The target is a gene transfer agent family protein from Alphaproteobacteria, or possibly one domain of it. The site of interest combines a helical surface with the loop at the end of the chain.

Target sequence: MSKGNELCNPARGEVAITLQGRRHVLCPSFAALAAAEAEGKPILALVEEAAEGRTRLSDIAHLFHFCLVADGKERRLTPAELGEAILKSGLAEALAAYRRLLEAALCGDRKEADGG

The starting binder is a nanobody: QVQLQESGGGLVQPGGSLRLSCAASGFTVSKYATGWFRQAPGKEREFVAASVWILGRTNYADSVKGRFTISTDNAKNTVYLQMNSLNSGDTAVYYCAASRSLFARPNDPGGYDYWGQGTQVTVSS

Numbering runs sequentially along each chain, with no antibody scheme applied. All structures and outcomes here are computed predictions, and no binding has been measured.

Binder Tyr32 in CDR1 rests against target Cys107, while binder Trp53 in CDR2 has no lasting contact. What does Y32H+W53Y do to the starting design?

Result: The pair is predicted to improve binding and becomes the running best. The pose shifts: His32 meets target Arg110, as do the backbones of binder Lys31 and Arg100, while binder Leu102 leaves target Leu106 and Cys107. Tyr53 makes no stable contact. A better hold on the loop may explain the gain, though neither replacement can be credited alone.

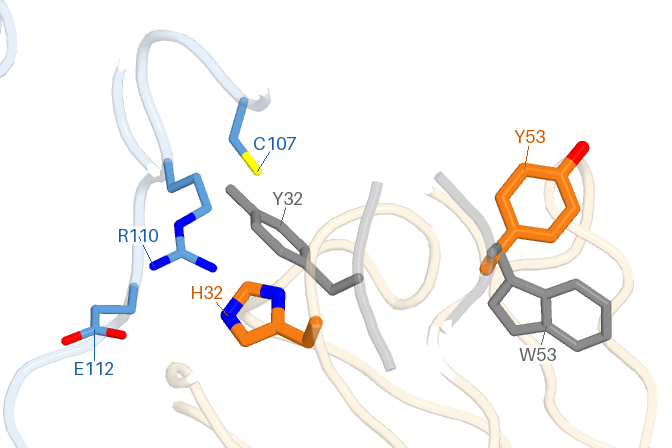
Y32H+W53Y near target Cys107, Arg110 and Glu112, with old side chains gray, new ones orange and target residues blue. Only one of the repeated predictions is pictured each time, with dashes for its possible hydrogen bonds; the description keeps to bonds found in a majority of the models.

Binder Arg57 in CDR2 touches target Ala51, and binder Phe103 in CDR3 nestles among target Val47, Ala50, Ala51, Arg99, Leu102 and Glu103. How does R57G+F103V fare?

Result: Computed binding goes down sharply, and the variant cannot be placed reliably. Valine may underfill this largely nonpolar pocket, but glycine also removes a contacting side chain.

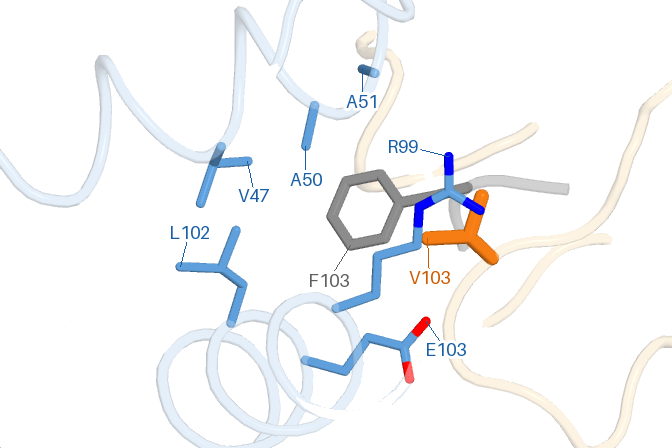
F103V overlaid on the earlier pose, among target Val47, Ala50, Ala51, Arg99, Leu102 and Glu103.

Binder His32 lies against target Arg110. What follows when H32Y restores tyrosine?

Result: The reversal is predicted to be very harmful, leaving no trustworthy pose to explain why. In this sequence context histidine is preferred, and it stays.

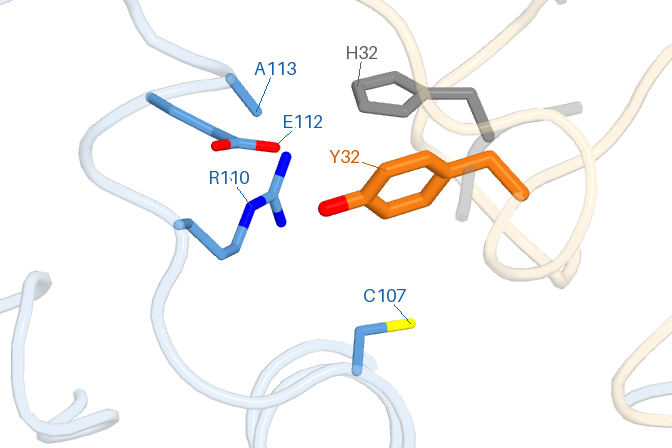
H32Y beside target Cys107, Arg110, Glu112 and Ala113.

Binder Arg105 in CDR3 has no persistent partner on the target. What is the effect of R105P?

Result: Computed binding goes up, and Pro105 joins the running best. Proline has no partner either, so direct contacts do not explain the gain. Its ring may restrain CDR3 in a useful shape.

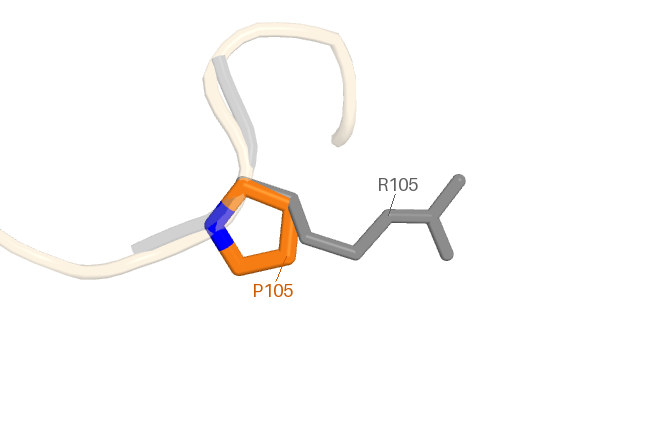
R105P, with no target residue close enough to draw.

Binder His32 now touches and hydrogen-bonds to target Glu112, and binder Ile54 in CDR2 leans on target Leu106 and Cys107. How does H32Y+I54V compare?

Result: This variant is predicted to be beneficial and becomes the running best. Tyr32 keeps the hydrogen bond and spans target Arg110 and Glu112, while Val54 touches only target Cys107. Binder Gln1 gains contact with target Gly115, and binder Arg100 loses its packing against target Glu112. Since tyrosine fares badly earlier, its value probably depends on context, here Val54 and Pro105.

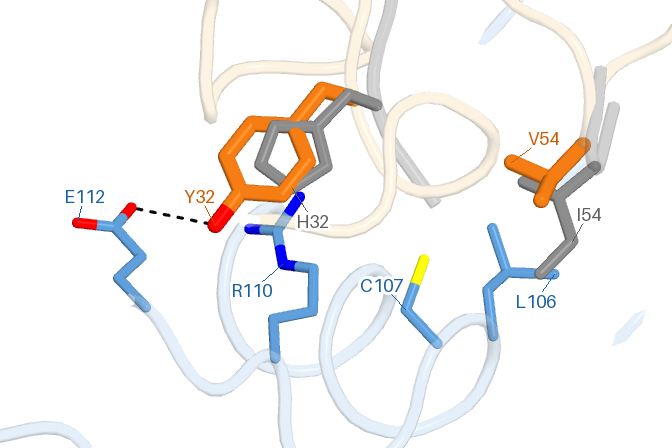
H32Y+I54V with target Leu106, Cys107, Arg110 and Glu112.

Binder Leu102 in CDR3 touches target Glu103 and hydrogen-bonds to it through its own backbone, while binder Phe103 occupies the helical pocket. What comes of L102A+F103I?

Result: The pair is predicted to impair binding severely, and no dependable pose emerges. Shrinking two adjacent hydrophobic side chains probably costs too much packing, though their shares cannot be separated.

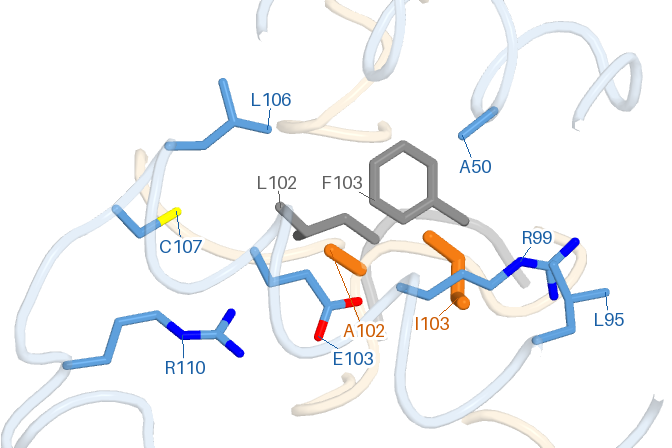
L102A+F103I overlaid on the earlier pose, near target Ala50, Arg99, Glu103, Leu106 and Cys107.

Binder Val29 in CDR1 makes no regular contact with the target. What does V29I do?

Result: It is predicted to be neutral and is not kept. Ile29 also stays off the target, so its extra carbon presumably has little to offer. Binder Gln1 loses target Gly115 at no evident cost.

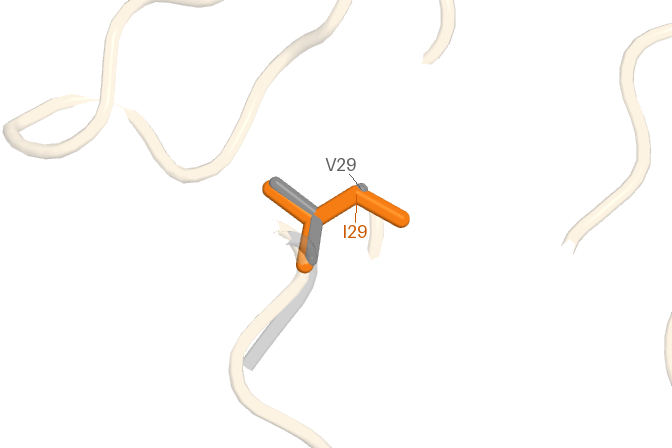
V29I, with no target residue within drawing range.

Binder Lys31 in CDR1 lies against target Cys107 and Arg110, hydrogen-bonding to the backbone of the first and through its own backbone to the second. Binder Tyr114 in CDR3 touches and hydrogen-bonds to target Glu112. Where does K31R+Y114L lead?

Result: Computed binding goes down. Arg31 trades the bond to target Cys107 for one to the backbone of target Asp109, and binder Arg100 gains one to the backbone of target Arg110. Leu114, lacking tyrosine's hydroxyl and reach, loses target Glu112. Either replacement could be responsible.

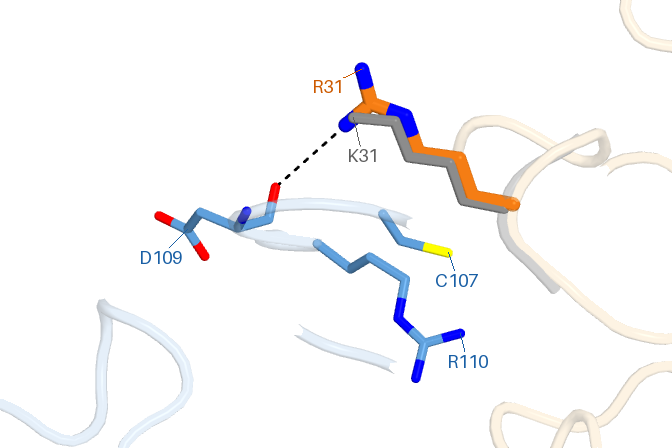
K31R beside target Cys107, Asp109 and Arg110.

Binder Arg100 in CDR3 forms a salt bridge with target Glu112, and its backbone hydrogen-bonds to target Arg110. Binder Phe103 sits between the target helices. How does R100P+F103I turn out?

Result: The variant is predicted to be strongly deleterious and has no reliable pose. Proline removes the positive charge and isoleucine the aromatic ring, so both parts of the site may suffer.

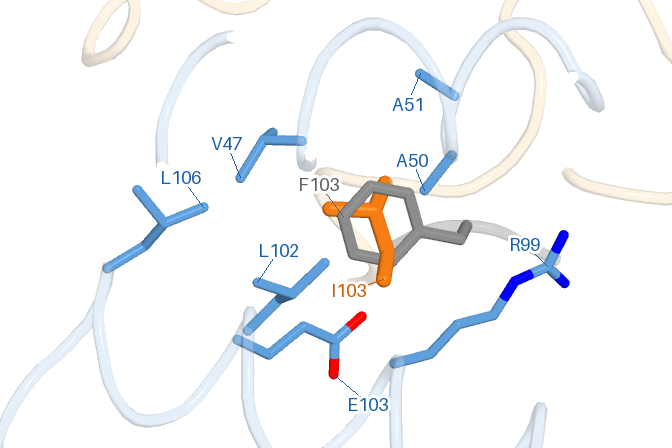
F103I among target Val47, Ala50, Ala51, Arg99, Leu102, Glu103 and Leu106.

Binder Pro106 in CDR3 has no lasting target contact. What happens with P106A?

Result: Computed binding is essentially unchanged, and the running best keeps proline. Ala106 makes no contact either, and the loop apparently does not need this particular ring.

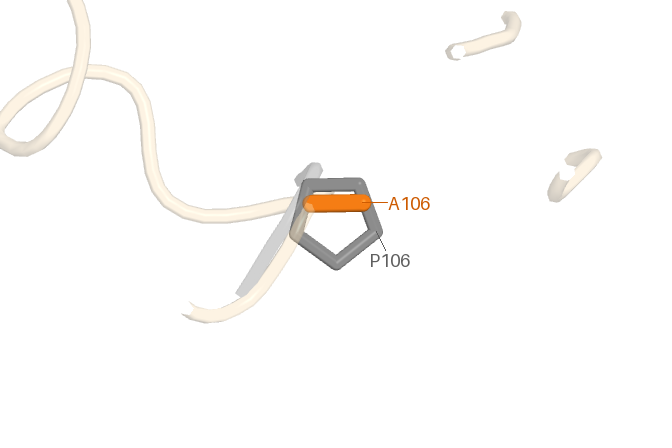
P106A, with no target residue near enough to show.

Binder Arg57 now touches target Ala51 and forms a salt bridge with target Glu52, while binder Arg100 holds target Arg110 and Glu112. What about R57S+R100K?

Result: The pair is predicted to be harmless but brings no gain, and is not carried forward. Ser57 loses both contacts, and binder Gln1 leaves target Gly115. Lys100 preserves the backbone bond and salt bridge and packs against both partners. The Arg57 contacts may be dispensable, or lysine may offset their loss.

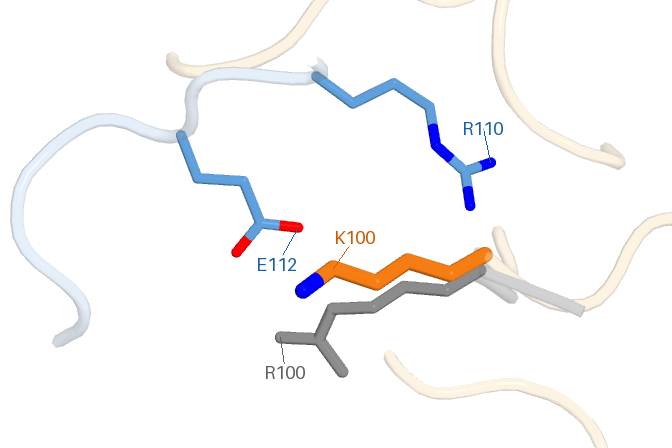
R100K with target Arg110 and Glu112.

Binder Leu55 in CDR2 only grazes target Val47, Ala51 and Leu106, and binder Leu102 rests on target Glu103. How does L55K+L102F perform?

Result: Computed binding goes down steeply, with no convincing placement on the target. A charge beside nonpolar residues, a bulkier ring next to the pocket, or both could be the cause.

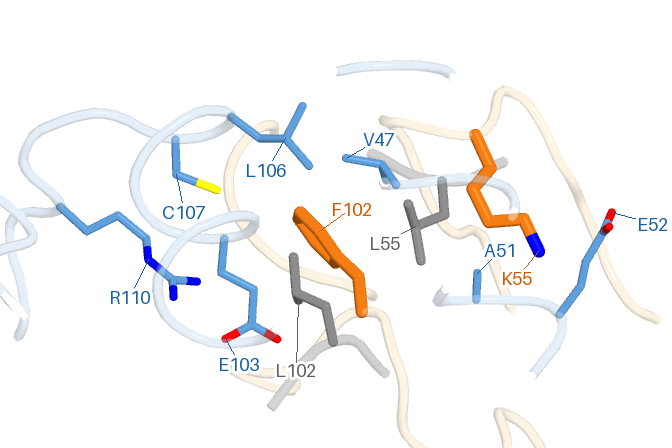
L55K+L102F near target Val47, Ala51, Glu103, Leu106 and Cys107.

Binder Asn107 in CDR3 has no consistent target partner. What does the negative charge from N107D do?

Result: The replacement is predicted to be neutral and is left behind. Binder Gln1 loses target Gly115, and Asp107 remains outside the interface, where its charge probably matters little.

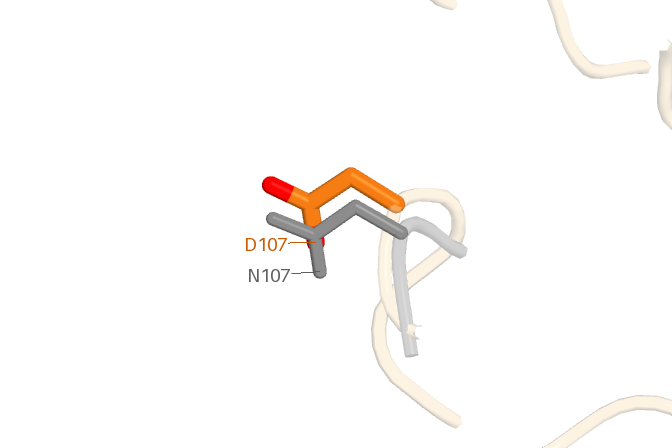
N107D, with no target residue close enough to appear.

The ring of binder Phe103 contacts target Val47, Ala50, Ala51, Arg99, Leu102 and Glu103. What follows when F103Y adds a hydroxyl?

Result: This single replacement is predicted to be very harmful, leaving no credible pose. The pocket probably lacks either the room or a hydrogen-bond partner for a buried hydroxyl.

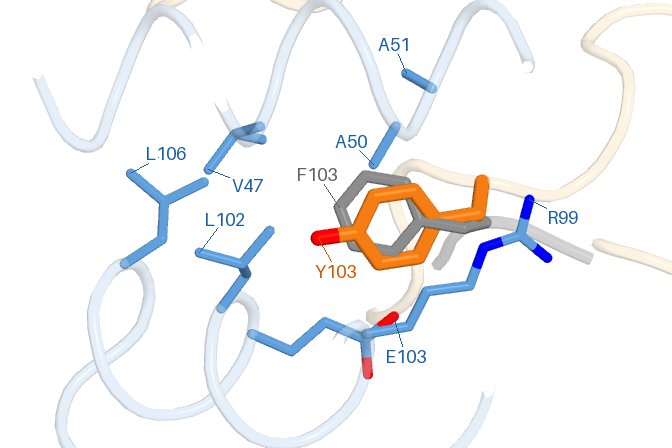
F103Y among target Val47, Ala50, Ala51, Arg99, Leu102, Glu103 and Leu106.

Binder Gly26 in CDR1 shares a backbone-to-backbone hydrogen bond with target Ala113, and binder Leu102 contacts target Glu103. What is the outcome of G26S+L102F?

Result: The pair is predicted to impair binding greatly. Ser26 loses that bond and merely brushes target Lys111, Glu112 and Ala113. Phe102 keeps its hold on target Glu103 and adds Leu106 and Cys107. Binder Val54 loses target Cys107, while binder Lys31 gains a bond to the backbone of target Asp109. Glycine's flexibility may matter, but Phe102 features in two large losses, suggesting that its bulk fits poorly despite the added contacts.

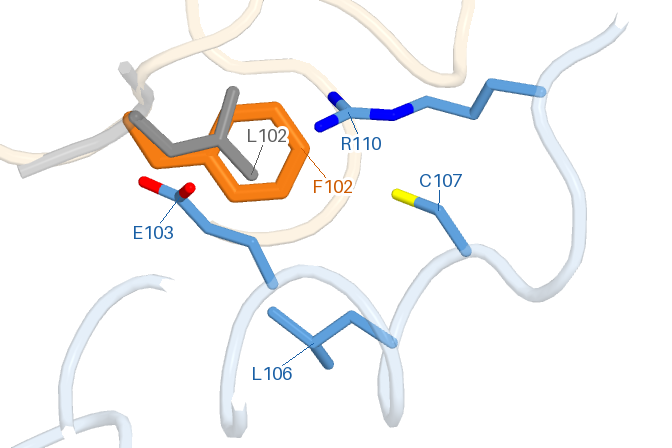
L102F beside target Glu103, Leu106, Cys107 and Arg110.

Binder Lys31 engages target Cys107 and Arg110, and binder Val54 touches the same cysteine. How does K31R+V54L fare?

Result: It is predicted to be deleterious. Arg31 retains lysine's contacts and adds a bond to the backbone of target Asp109, Leu54 reaches target Leu106, and only binder Gln1 loses a partner, target Gly115. These contacts do not account for the decline.

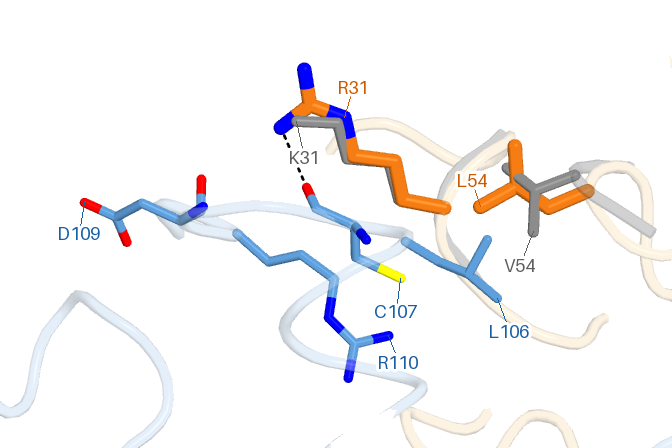
K31R+V54L with target Leu106, Cys107, Asp109 and Arg110.

With binder Lys31 on target Cys107 and Arg110, and binder Arg57 on target Ala51 and Glu52, what does K31R+R57T do?

Result: Computed binding goes down. Arg31 keeps the same partners, Thr57 loses both of its own, and binder Gln1 again leaves target Gly115. All three variants with Arg31 fall behind, whereas one with Ser57 holds level. Arginine's broader tip may suit this spot less well, although K31R is never tested alone.

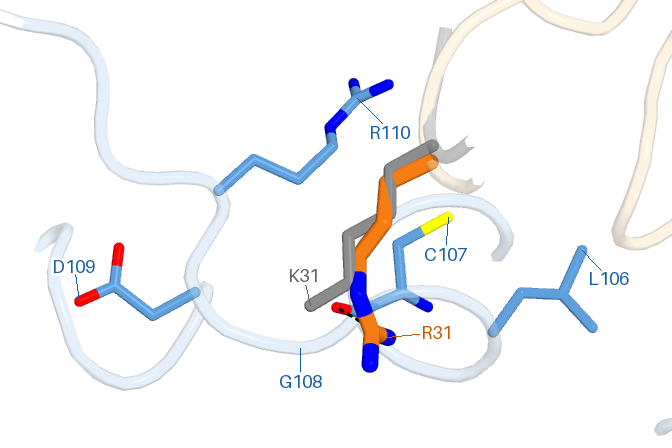
K31R near target Leu106, Cys107, Gly108, Asp109 and Arg110.

The best design overall carries W53Y+I54V+R105P, with position 32 back at tyrosine. Its predicted binding is far better than that of the start, and its interface is modelled with moderate confidence.

Final sequence: QVQLQESGGGLVQPGGSLRLSCAASGFTVSKYATGWFRQAPGKEREFVAASVYVLGRTNYADSVKGRFTISTDNAKNTVYLQMNSLNSGDTAVYYCAASRSLFAPPNDPGGYDYWGQGTQVTVSS

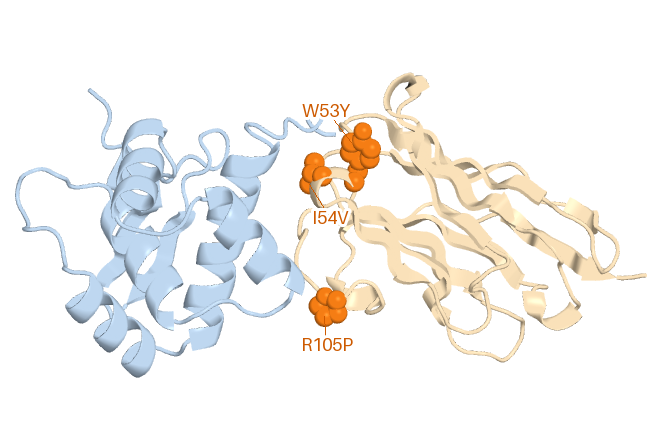
The whole final complex, with the target pale blue, the binder pale orange and side chains that differ from the start as orange spheres.

The predictions favor a binder that holds both the target's helices and its terminal loop. On the helices, the clearest preference is for binder Phe103, a nonpolar aromatic ring in the pocket around target Val47, Ala50 and Ala51. Tyrosine there is predicted to be very harmful on its own, as are the pairs containing valine or isoleucine. Next door, a medium aliphatic side chain such as binder Leu102 looks safest, though alanine and phenylalanine appear only in pairs.

Along the loop, the predictions favor binder Lys31 against target Cys107 and Arg110, and a positive charge at binder position 100, arginine or apparently lysine, facing target Glu112. Binder Tyr32 and Tyr114 hydrogen-bond to that same glutamate, with the choice of tyrosine or histidine at 32 depending on context. Binder Gly26 adds a backbone bond to target Ala113.

Away from direct contact, binder Pro105 is predicted to be helpful, while the replacements tried at 29, 106 and 107 are neutral. On the weaker evidence of paired replacements, the predictions also favor avoiding Ser26, Arg31, Lys55, Pro100 and Leu114 in the binder.